Student: The target is the bacterial oxidative damage protection protein: MADISCTRCGQTREGFERPPFPGAIGARIVGEICKDCWGQWLKQQTMLINHYGLNVMDPQARTFLTRNMDAFLFKAGQNEDVDTSKQGTINW

The starting nanobody, numbered sequentially along its chain, is: QVQLQESGGGLVQAGGSLRLSCAASGYTDSIYLMAWYRQAPGKEREFVAAIFGYGGAYYADSVKGRFTISRDNAKNTVYLQMNSLKPEDTAVYYCAALTYEYDKEIKYWGQGTQVTVSS

Predicted complex (target, then binder):
């Protein structure tokens, strides 16, 4: 199993060899995000779906989830500096 | 192109169980979300359950705790295990697949399989 230096948690942990999600965000996850941080996103995704009553087959729900995925995976590591995702308001 | 074929429907008495299958063929590497819908006579098609290729299963409130969606990635097949069936579950069940092709999401539908729950 290939370990990577995860940009979210800073740990050296198992990463992905193939994208776990389609498109550009999936390509970025390969090599940057460990499987543990991805698992944490899956728990967050379930929480968002249940909290907002999302229908995952709705394109607007998928857009909302993808934007939250991007912030969760790639913007959490900038909490003490200029993490614009922490200053924004999530409109739904 | 993706083609979806449902199977496993039939007649069952209330309280019984059925397992539906949806086999995907064609350009299946692009599928990232598969779902089950159902349509009772005179009603609109409604969401039942969905599963992402990367994991995560989600259900309509009316079926939570009774239905389980699962997948076998090696066979490109999604299953819907339906337990504690009620007459209200009577419908044509449709498989759907959501693909990501050429930076676009494309949805494919199966032809449906009839589930009839007698009281």
């Amino acid at each position: 199993m290939a370990d990577i230096s995860c940009t979210r948690c800073g740990q050296t942990r198992e990463g992905f060899e193939r994208p776990p999600f389609p498109g550009a965000i999936g390509a970025r996850i390969v090599g940057e995000i460990c499987k543990d941080c991805w698992g944490q996103w899956l728990k967050q995704q379930t929480m968002l779906i249940n909290h907002y009553g999302l229908n995952v087959m709705d394109p607007q729900a998928r857009t909302f989830l993808t934007r939250n995925m991007d912030a969760f995976l790639f913007k959490a590591g900038q909490n003490e500096d200029v993490d614009t995702s922490k200053q924004g308001t999530i409109n739904w | 192109q993706v083609q979806l074929q449902e199977s496993g429907g039939g007649l069952v008495q209330a309280g019984g169980s059925l397992r539906l299958s949806c086999a995907a063929s064609g350009y299946t590497d692009s599928i990232y979300l598969m779902a089950w819908y159902r349509q009772a006579p005179g009603k609109e098609r409604e969401f039942v359950a969905a599963i992402f290729g990367y994991g995560g299963a989600y259900y309509a409130d009316s079926v939570k705790g009774r239905f389980t969606i699962s997948r076998d990635n090696a066979k490109n097949t999604v299953y819907l295990q339906m337990n504690s069936l009620k007459p209200e579950d009577t419908a044509v069940y449709y498989c759907a697949a959501l693909t990501y092709e050429y930076d676009k999401e494309i949805k494919y539908w199966g032809q449906g399989t009839q589930v009839t729950v007698s009281s």

Tutor: Every structure and outcome here reflects a computed view of the interface, not a measurement.

Student: What does Tyr54→Pro do in the binder's CDR2?

Tutor: Its predicted effect is negative. Tyr54 lies against the target's Pro20, Phe21, Trp38 and Leu42 and hydrogen-bonds to Gln45. With proline, no reliable pose emerges, probably because its small ring can neither cover that hydrophobic patch nor supply the bond.

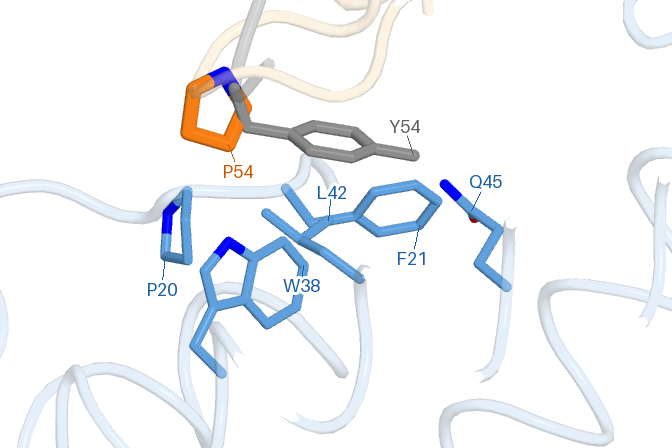
Tyr54→Pro, with the old side chain gray, the new one orange, and target residues Pro20, Phe21, Trp38, Leu42 and Gln45 blue. Dashes in these pictures mark polar contacts in a single prediction; some don't hold up in repeat predictions, and the text doesn't count them.

Student: And Tyr58→Ile, in the same loop?

Tutor: That also has a negative predicted effect. Tyr58 hydrogen-bonds to the target's Gln45 and Thr46 while resting against Thr46 and Ile49. Isoleucine is hydrophobic but has no hydroxyl, which may explain why the binder's placement becomes uncertain.

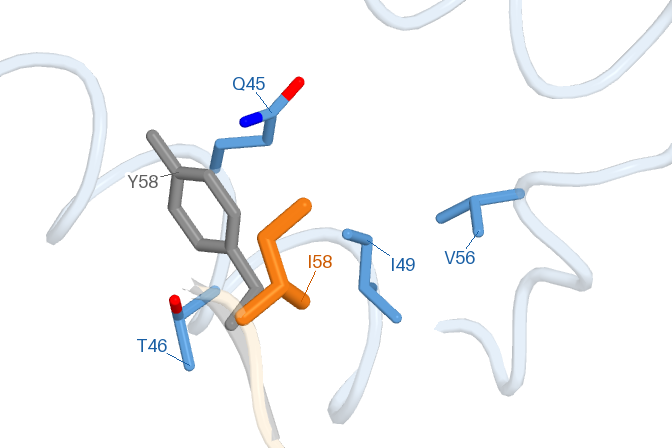
Tyr58→Ile near target Gln45, Thr46, Ile49 and Val56, with the old binder laid onto the new pose.

Student: What about Tyr32→Phe + Lys107→Leu?

Tutor: The predicted effect is positive, making this the best design so far. In CDR1, Phe32 keeps tyrosine's contacts with the target's Pro22 and Arg62 but loses the hydrogen bond to Arg62, so the ring seems sufficient. Position 107 in CDR3 only grazes target Met57, before and after. Neither swap can be credited alone, and both carry forward.

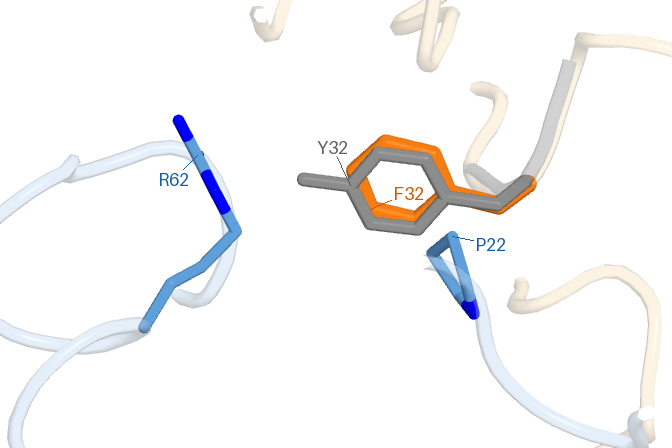
Tyr32→Phe beside target Pro22 and Arg62.

Student: How does Leu33→Lys + Leu98→Phe fare?

Tutor: The prediction is negative. Leu33 in CDR1 touches the target's Val56 and Met57, and Leu98 in CDR3 touches its Arg62. The variant sits differently, and neither new residue holds a steady contact. A charge beside hydrophobic side chains, a bulkier ring, or both could be responsible.

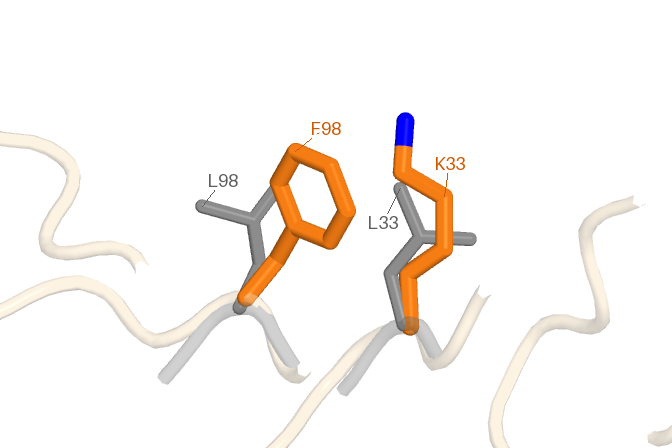
Leu33→Lys + Leu98→Phe, with the old binder laid onto the new pose and no target residue near enough to draw.

Student: What happens with Met34→Ser + Phe52→Tyr?

Tutor: This pair has a positive predicted effect and becomes the best design so far. Position 34 in CDR1 has no lasting target contact in either form, and either ring at CDR2 position 52 meets target Val56. The contacts don't explain the gain or show which swap provides it.

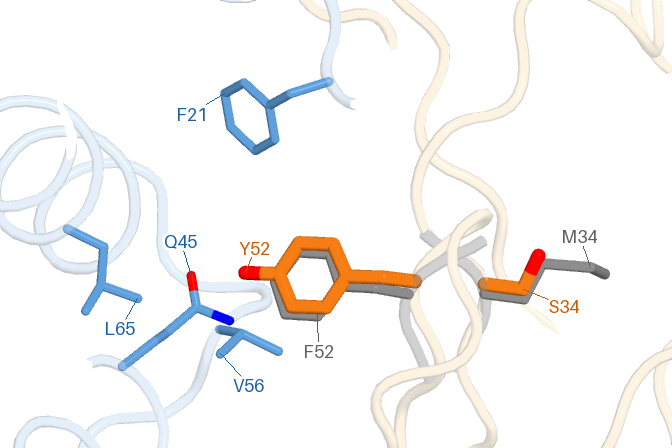
Met34→Ser + Phe52→Tyr with target Phe21, Gln45, Val56 and Leu65.

Student: And Gly56→Ser in CDR2?

Tutor: The predicted effect is positive, so serine joins the best design so far. Glycine has no steady target contact, whereas serine brushes the target's Leu42. That touch might help, as might a less flexible loop.

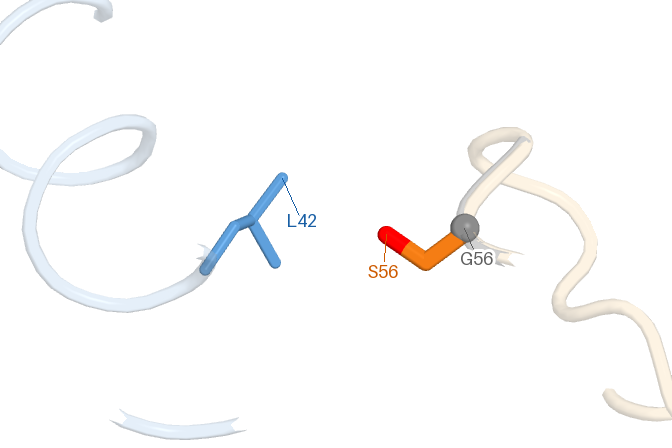
Gly56→Ser beside target Leu42.

Student: What does Lys104→Glu do in CDR3?

Tutor: Its predicted effect is neutral, and Lys104 stays. Neither side chain consistently reaches the target, which probably explains why reversing the charge matters so little.

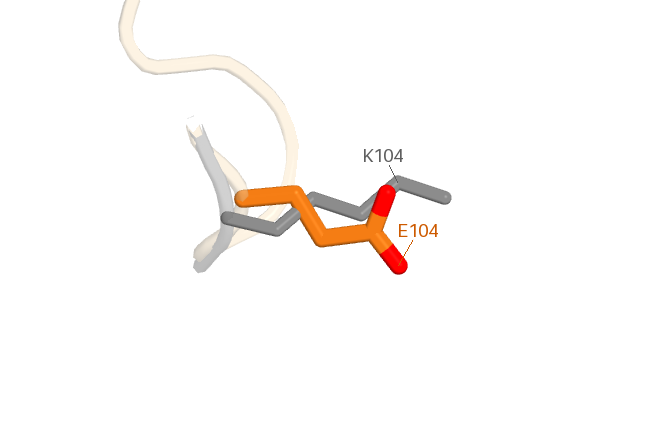
Lys104→Glu, with no target residue near enough to draw.

Student: How about Tyr58→Arg?

Tutor: The predicted effect is strongly negative. Tyrosine's hold on the target's Gln45, Thr46 and Ile49 gives way to an unresolved pose. Arginine can form hydrogen bonds, but a flexible, charged chain seems a poor substitute for a rigid ring bearing a hydroxyl.

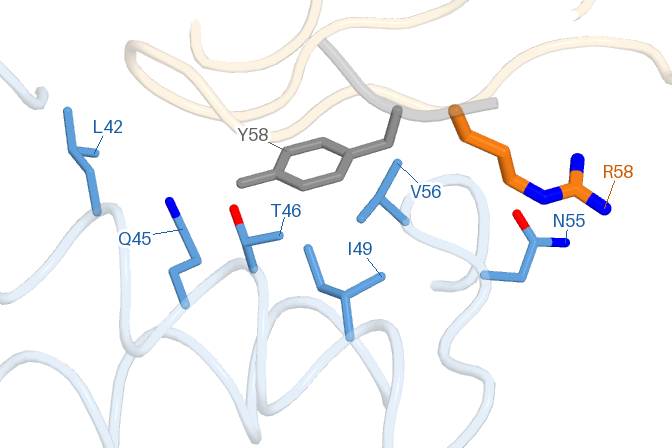
Tyr58→Arg with target Leu42, Gln45, Thr46, Ile49, Asn55 and Val56.

Student: What comes of Tyr52→Leu + Ser56→Gln?

Tutor: A large negative effect is predicted. Tyr52 leans on target Val56 and the binder's Ser56 skims target Leu42, but the variant has no dependable placement. Losing the ring may leave a gap, or glutamine may crowd the site.

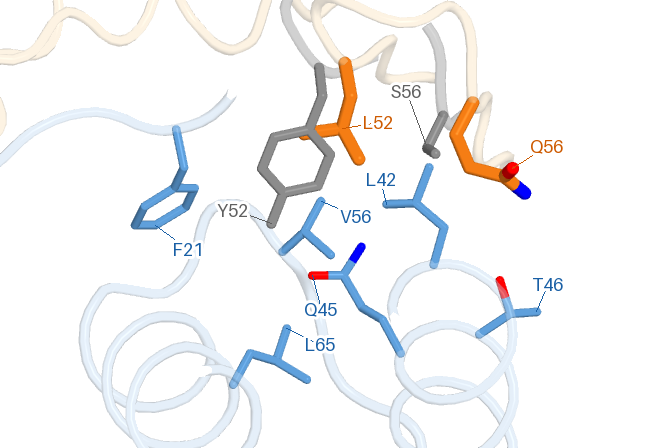
Tyr52→Leu + Ser56→Gln with target Phe21, Leu42, Gln45, Thr46, Val56 and Leu65.

Student: And Leu33→Trp + Tyr52→Val?

Tutor: That comes out strongly negative in the prediction. Both original residues touch the target's Val56, and Leu33 also meets its Met57. Enlarging one while shrinking the other plausibly spoils the fit around that loop, though the new pose is too uncertain to tell.

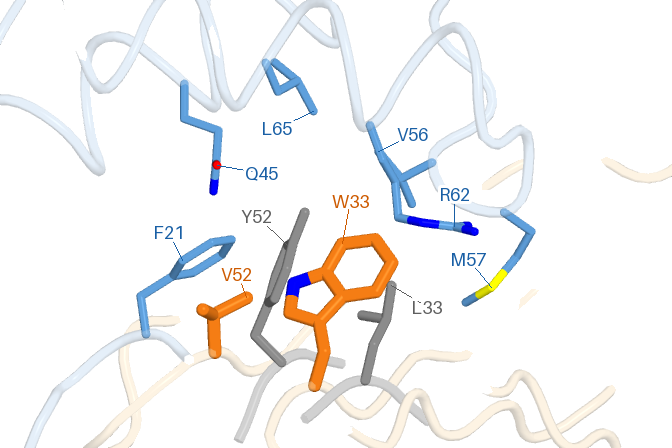
Leu33→Trp + Tyr52→Val with target Phe21, Gln45, Val56, Met57, Arg62 and Leu65.

Student: What about Tyr58→Ile + Glu105→Gln?

Tutor: The predicted effect is strongly negative, with no trustworthy pose. Glu105 in CDR3 lies against target Arg62 and forms a salt bridge that neutral glutamine cannot make. Ile58 is already unfavorable alone in the starting design, so glutamine's share of the loss is unclear.

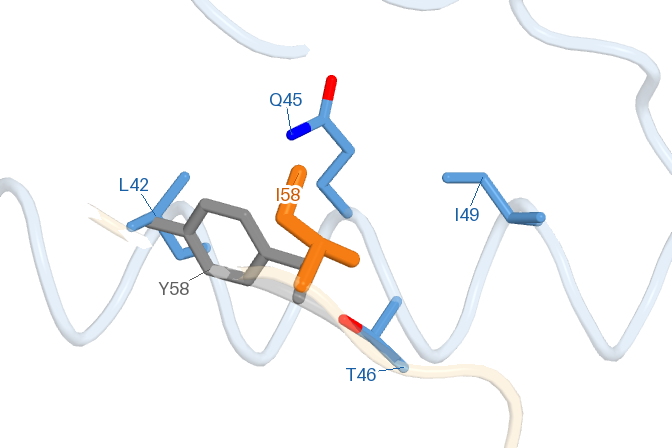
Tyr58→Ile near target Leu42, Gln45, Thr46 and Ile49, with the old binder laid onto the new pose.

Student: How does Tyr54→Arg + Tyr58→Leu turn out?

Tutor: Its predicted effect is large and negative. Arg54 gives up the target's Trp38, Leu42 and Gln45 for Pro20 and sits near target Arg18, where like charges may repel. Leu58 meets target Leu42 instead of Gln45, Thr46 and Ile49.

The whole binder shifts. Its framework Tyr37 gains contact with target Asn55 and hydrogen bonds to that residue and the Val56 backbone. Meanwhile, the binder's Leu33, Ala35 and Phe47 lose target Val56, Met57 and Asn55, respectively. The new bonds apparently fail to compensate.

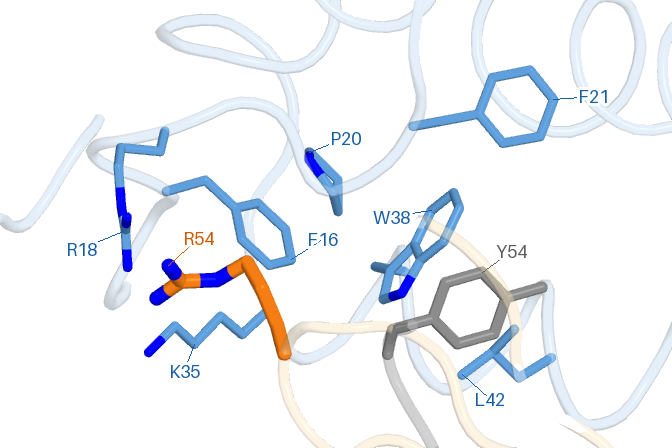
Tyr54→Arg with target Phe16, Arg18, Pro20, Phe21, Lys35, Trp38 and Leu42.

Student: What does Glu105→Asp do?

Tutor: The prediction is essentially unchanged, and Glu105 stays. The shorter aspartate no longer nestles against target Arg62 but keeps the salt bridge, suggesting that charge matters more than length here.

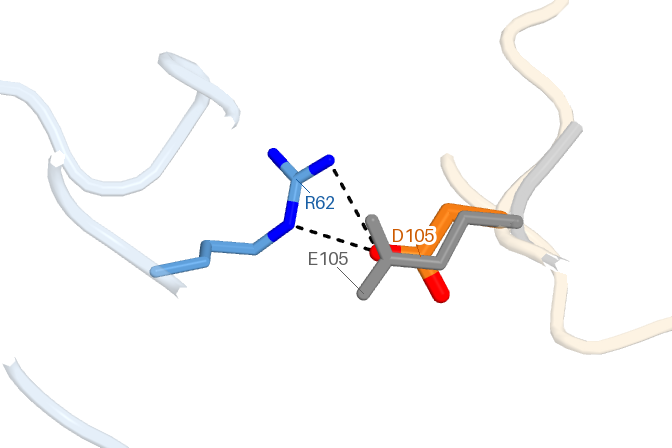
Glu105→Asp beside target Arg62.

Student: And Tyr58→His + Tyr100→Ile?

Tutor: Together they have a strongly negative predicted effect. His58 touches the target's Ile49 and Val56 but lacks the hydrogen bonds to Gln45 and Thr46. In CDR3, Tyr100 covers target Pro22 and Gly23, while isoleucine reaches only Pro22. Either smaller side chain could contribute to the loss.

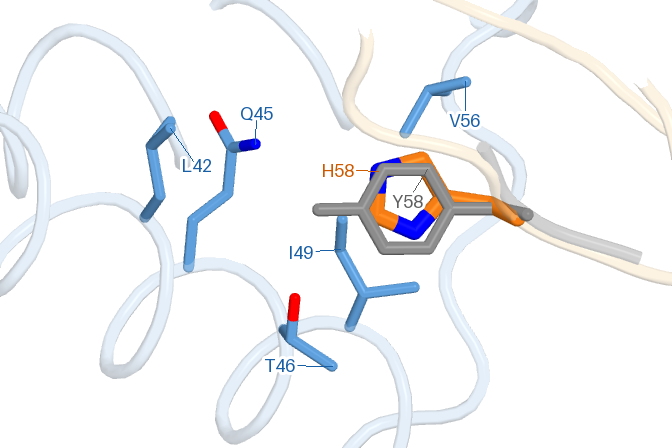
Tyr58→His with target Leu42, Gln45, Thr46, Ile49 and Val56.

Student: What happens with Ala35→Ile + Glu105→Thr?

Tutor: The effect is predicted to be strongly negative, and the binder finds no convincing position. Ala35 in CDR1 sits against target Met57, where isoleucine may be too bulky. Threonine lacks the charge for the salt bridge to target Arg62. This variant cannot separate those possibilities.

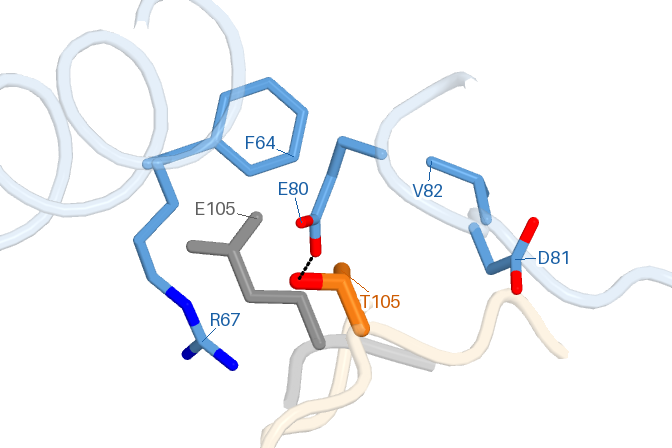
Glu105→Thr near target Phe64, Arg67, Glu80, Asp81 and Val82, with the old binder laid onto the new pose.

Student: How about Tyr54→Thr?

Tutor: This single swap has a large negative predicted effect. Threonine touches only the target's Pro20, losing tyrosine's contacts with Trp38 and Leu42 and its bond to Gln45. A hydroxyl seems insufficient without the ring's reach and surface, which also fits the proline and arginine variants.

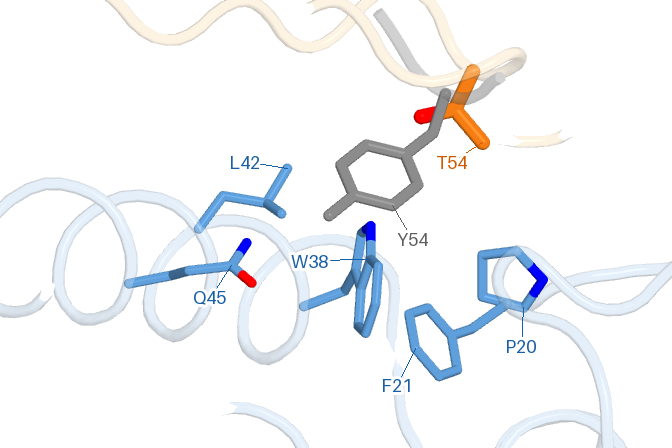
Tyr54→Thr with target Pro20, Phe21, Trp38, Leu42 and Gln45.

Student: What does Ala96→Thr do in CDR3?

Tutor: The predicted effect is about neutral, so Ala96 stays. Both residues make only glancing contact with target Met57. The binder's Leu98 loses its own contact with Met57, apparently at little cost.

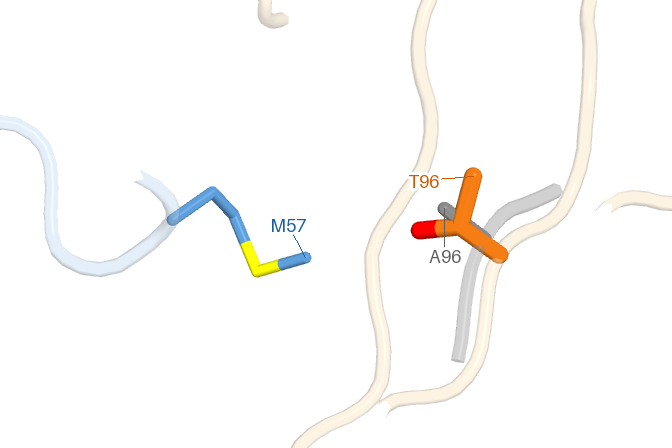
Ala96→Thr beside target Met57.

Student: And Tyr52→Thr + Glu105→Asp?

Tutor: The predicted effect is strongly negative, and no clear pose remains. Since Asp105 alone is tolerated and keeps the bridge to target Arg62, the likelier cause is losing Tyr52's ring against target Val56. The variants with leucine or valine at 52 point the same way, although each carries another swap.

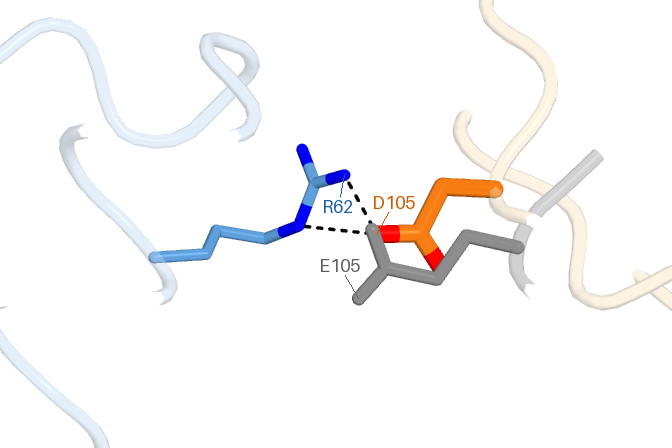
Glu105→Asp beside target Arg62.

Student: Which design is best overall?

Tutor: It carries Tyr32→Phe + Met34→Ser + Phe52→Tyr + Gly56→Ser + Lys107→Leu. Against the start, the predicted effect is strongly positive, though confidence in the modelled interface is only moderate. Its sequence is: QVQLQESGGGLVQAGGSLRLSCAASGYTDSIFLSAWYRQAPGKEREFVAAIYGYGSAYYADSVKGRFTISRDNAKNTVYLQMNSLKPEDTAVYYCAALTYEYDKEILYWGQGTQVTVSS

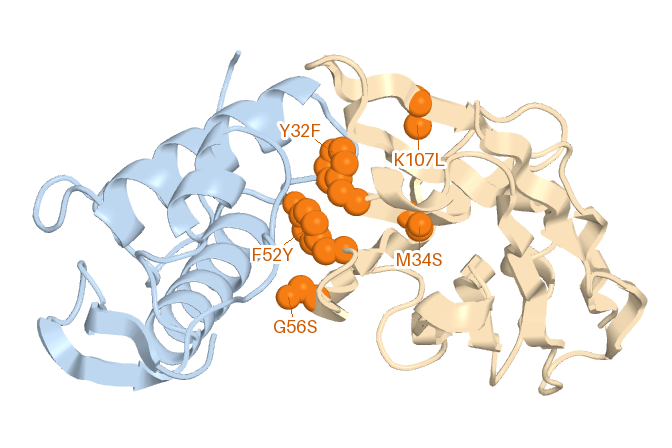
The whole final complex, with the target pale blue, the binder pale orange, and side chains that differ from the start as orange spheres.

Student: So what does this target want from a binder?

Tutor: The predictions favor tyrosines at binder positions 54 and 58, whose rings cover the target helix bearing Trp38, Leu42 and Ile49 while they hydrogen-bond to its Gln45 and, for Tyr58, Thr46. They also favor an aromatic ring at 52 against target Val56, and a small serine at binder position 56.

Around target Met57, the favored design keeps Leu33, a small Ala35, Tyr37, Phe47 and Leu98. Its Phe32 and Tyr100 cover target Pro22, and an acid at 105, either glutamate or aspartate, pairs with target Arg62.

The predictions argue against replacing Tyr54 or Tyr58 with smaller or positively charged residues. Less certainly, because those swaps come in pairs, they disfavor losing the rings at 52 and 100, adding charge at 33, adding bulk at 33, 35 or 98, and neutralizing 105.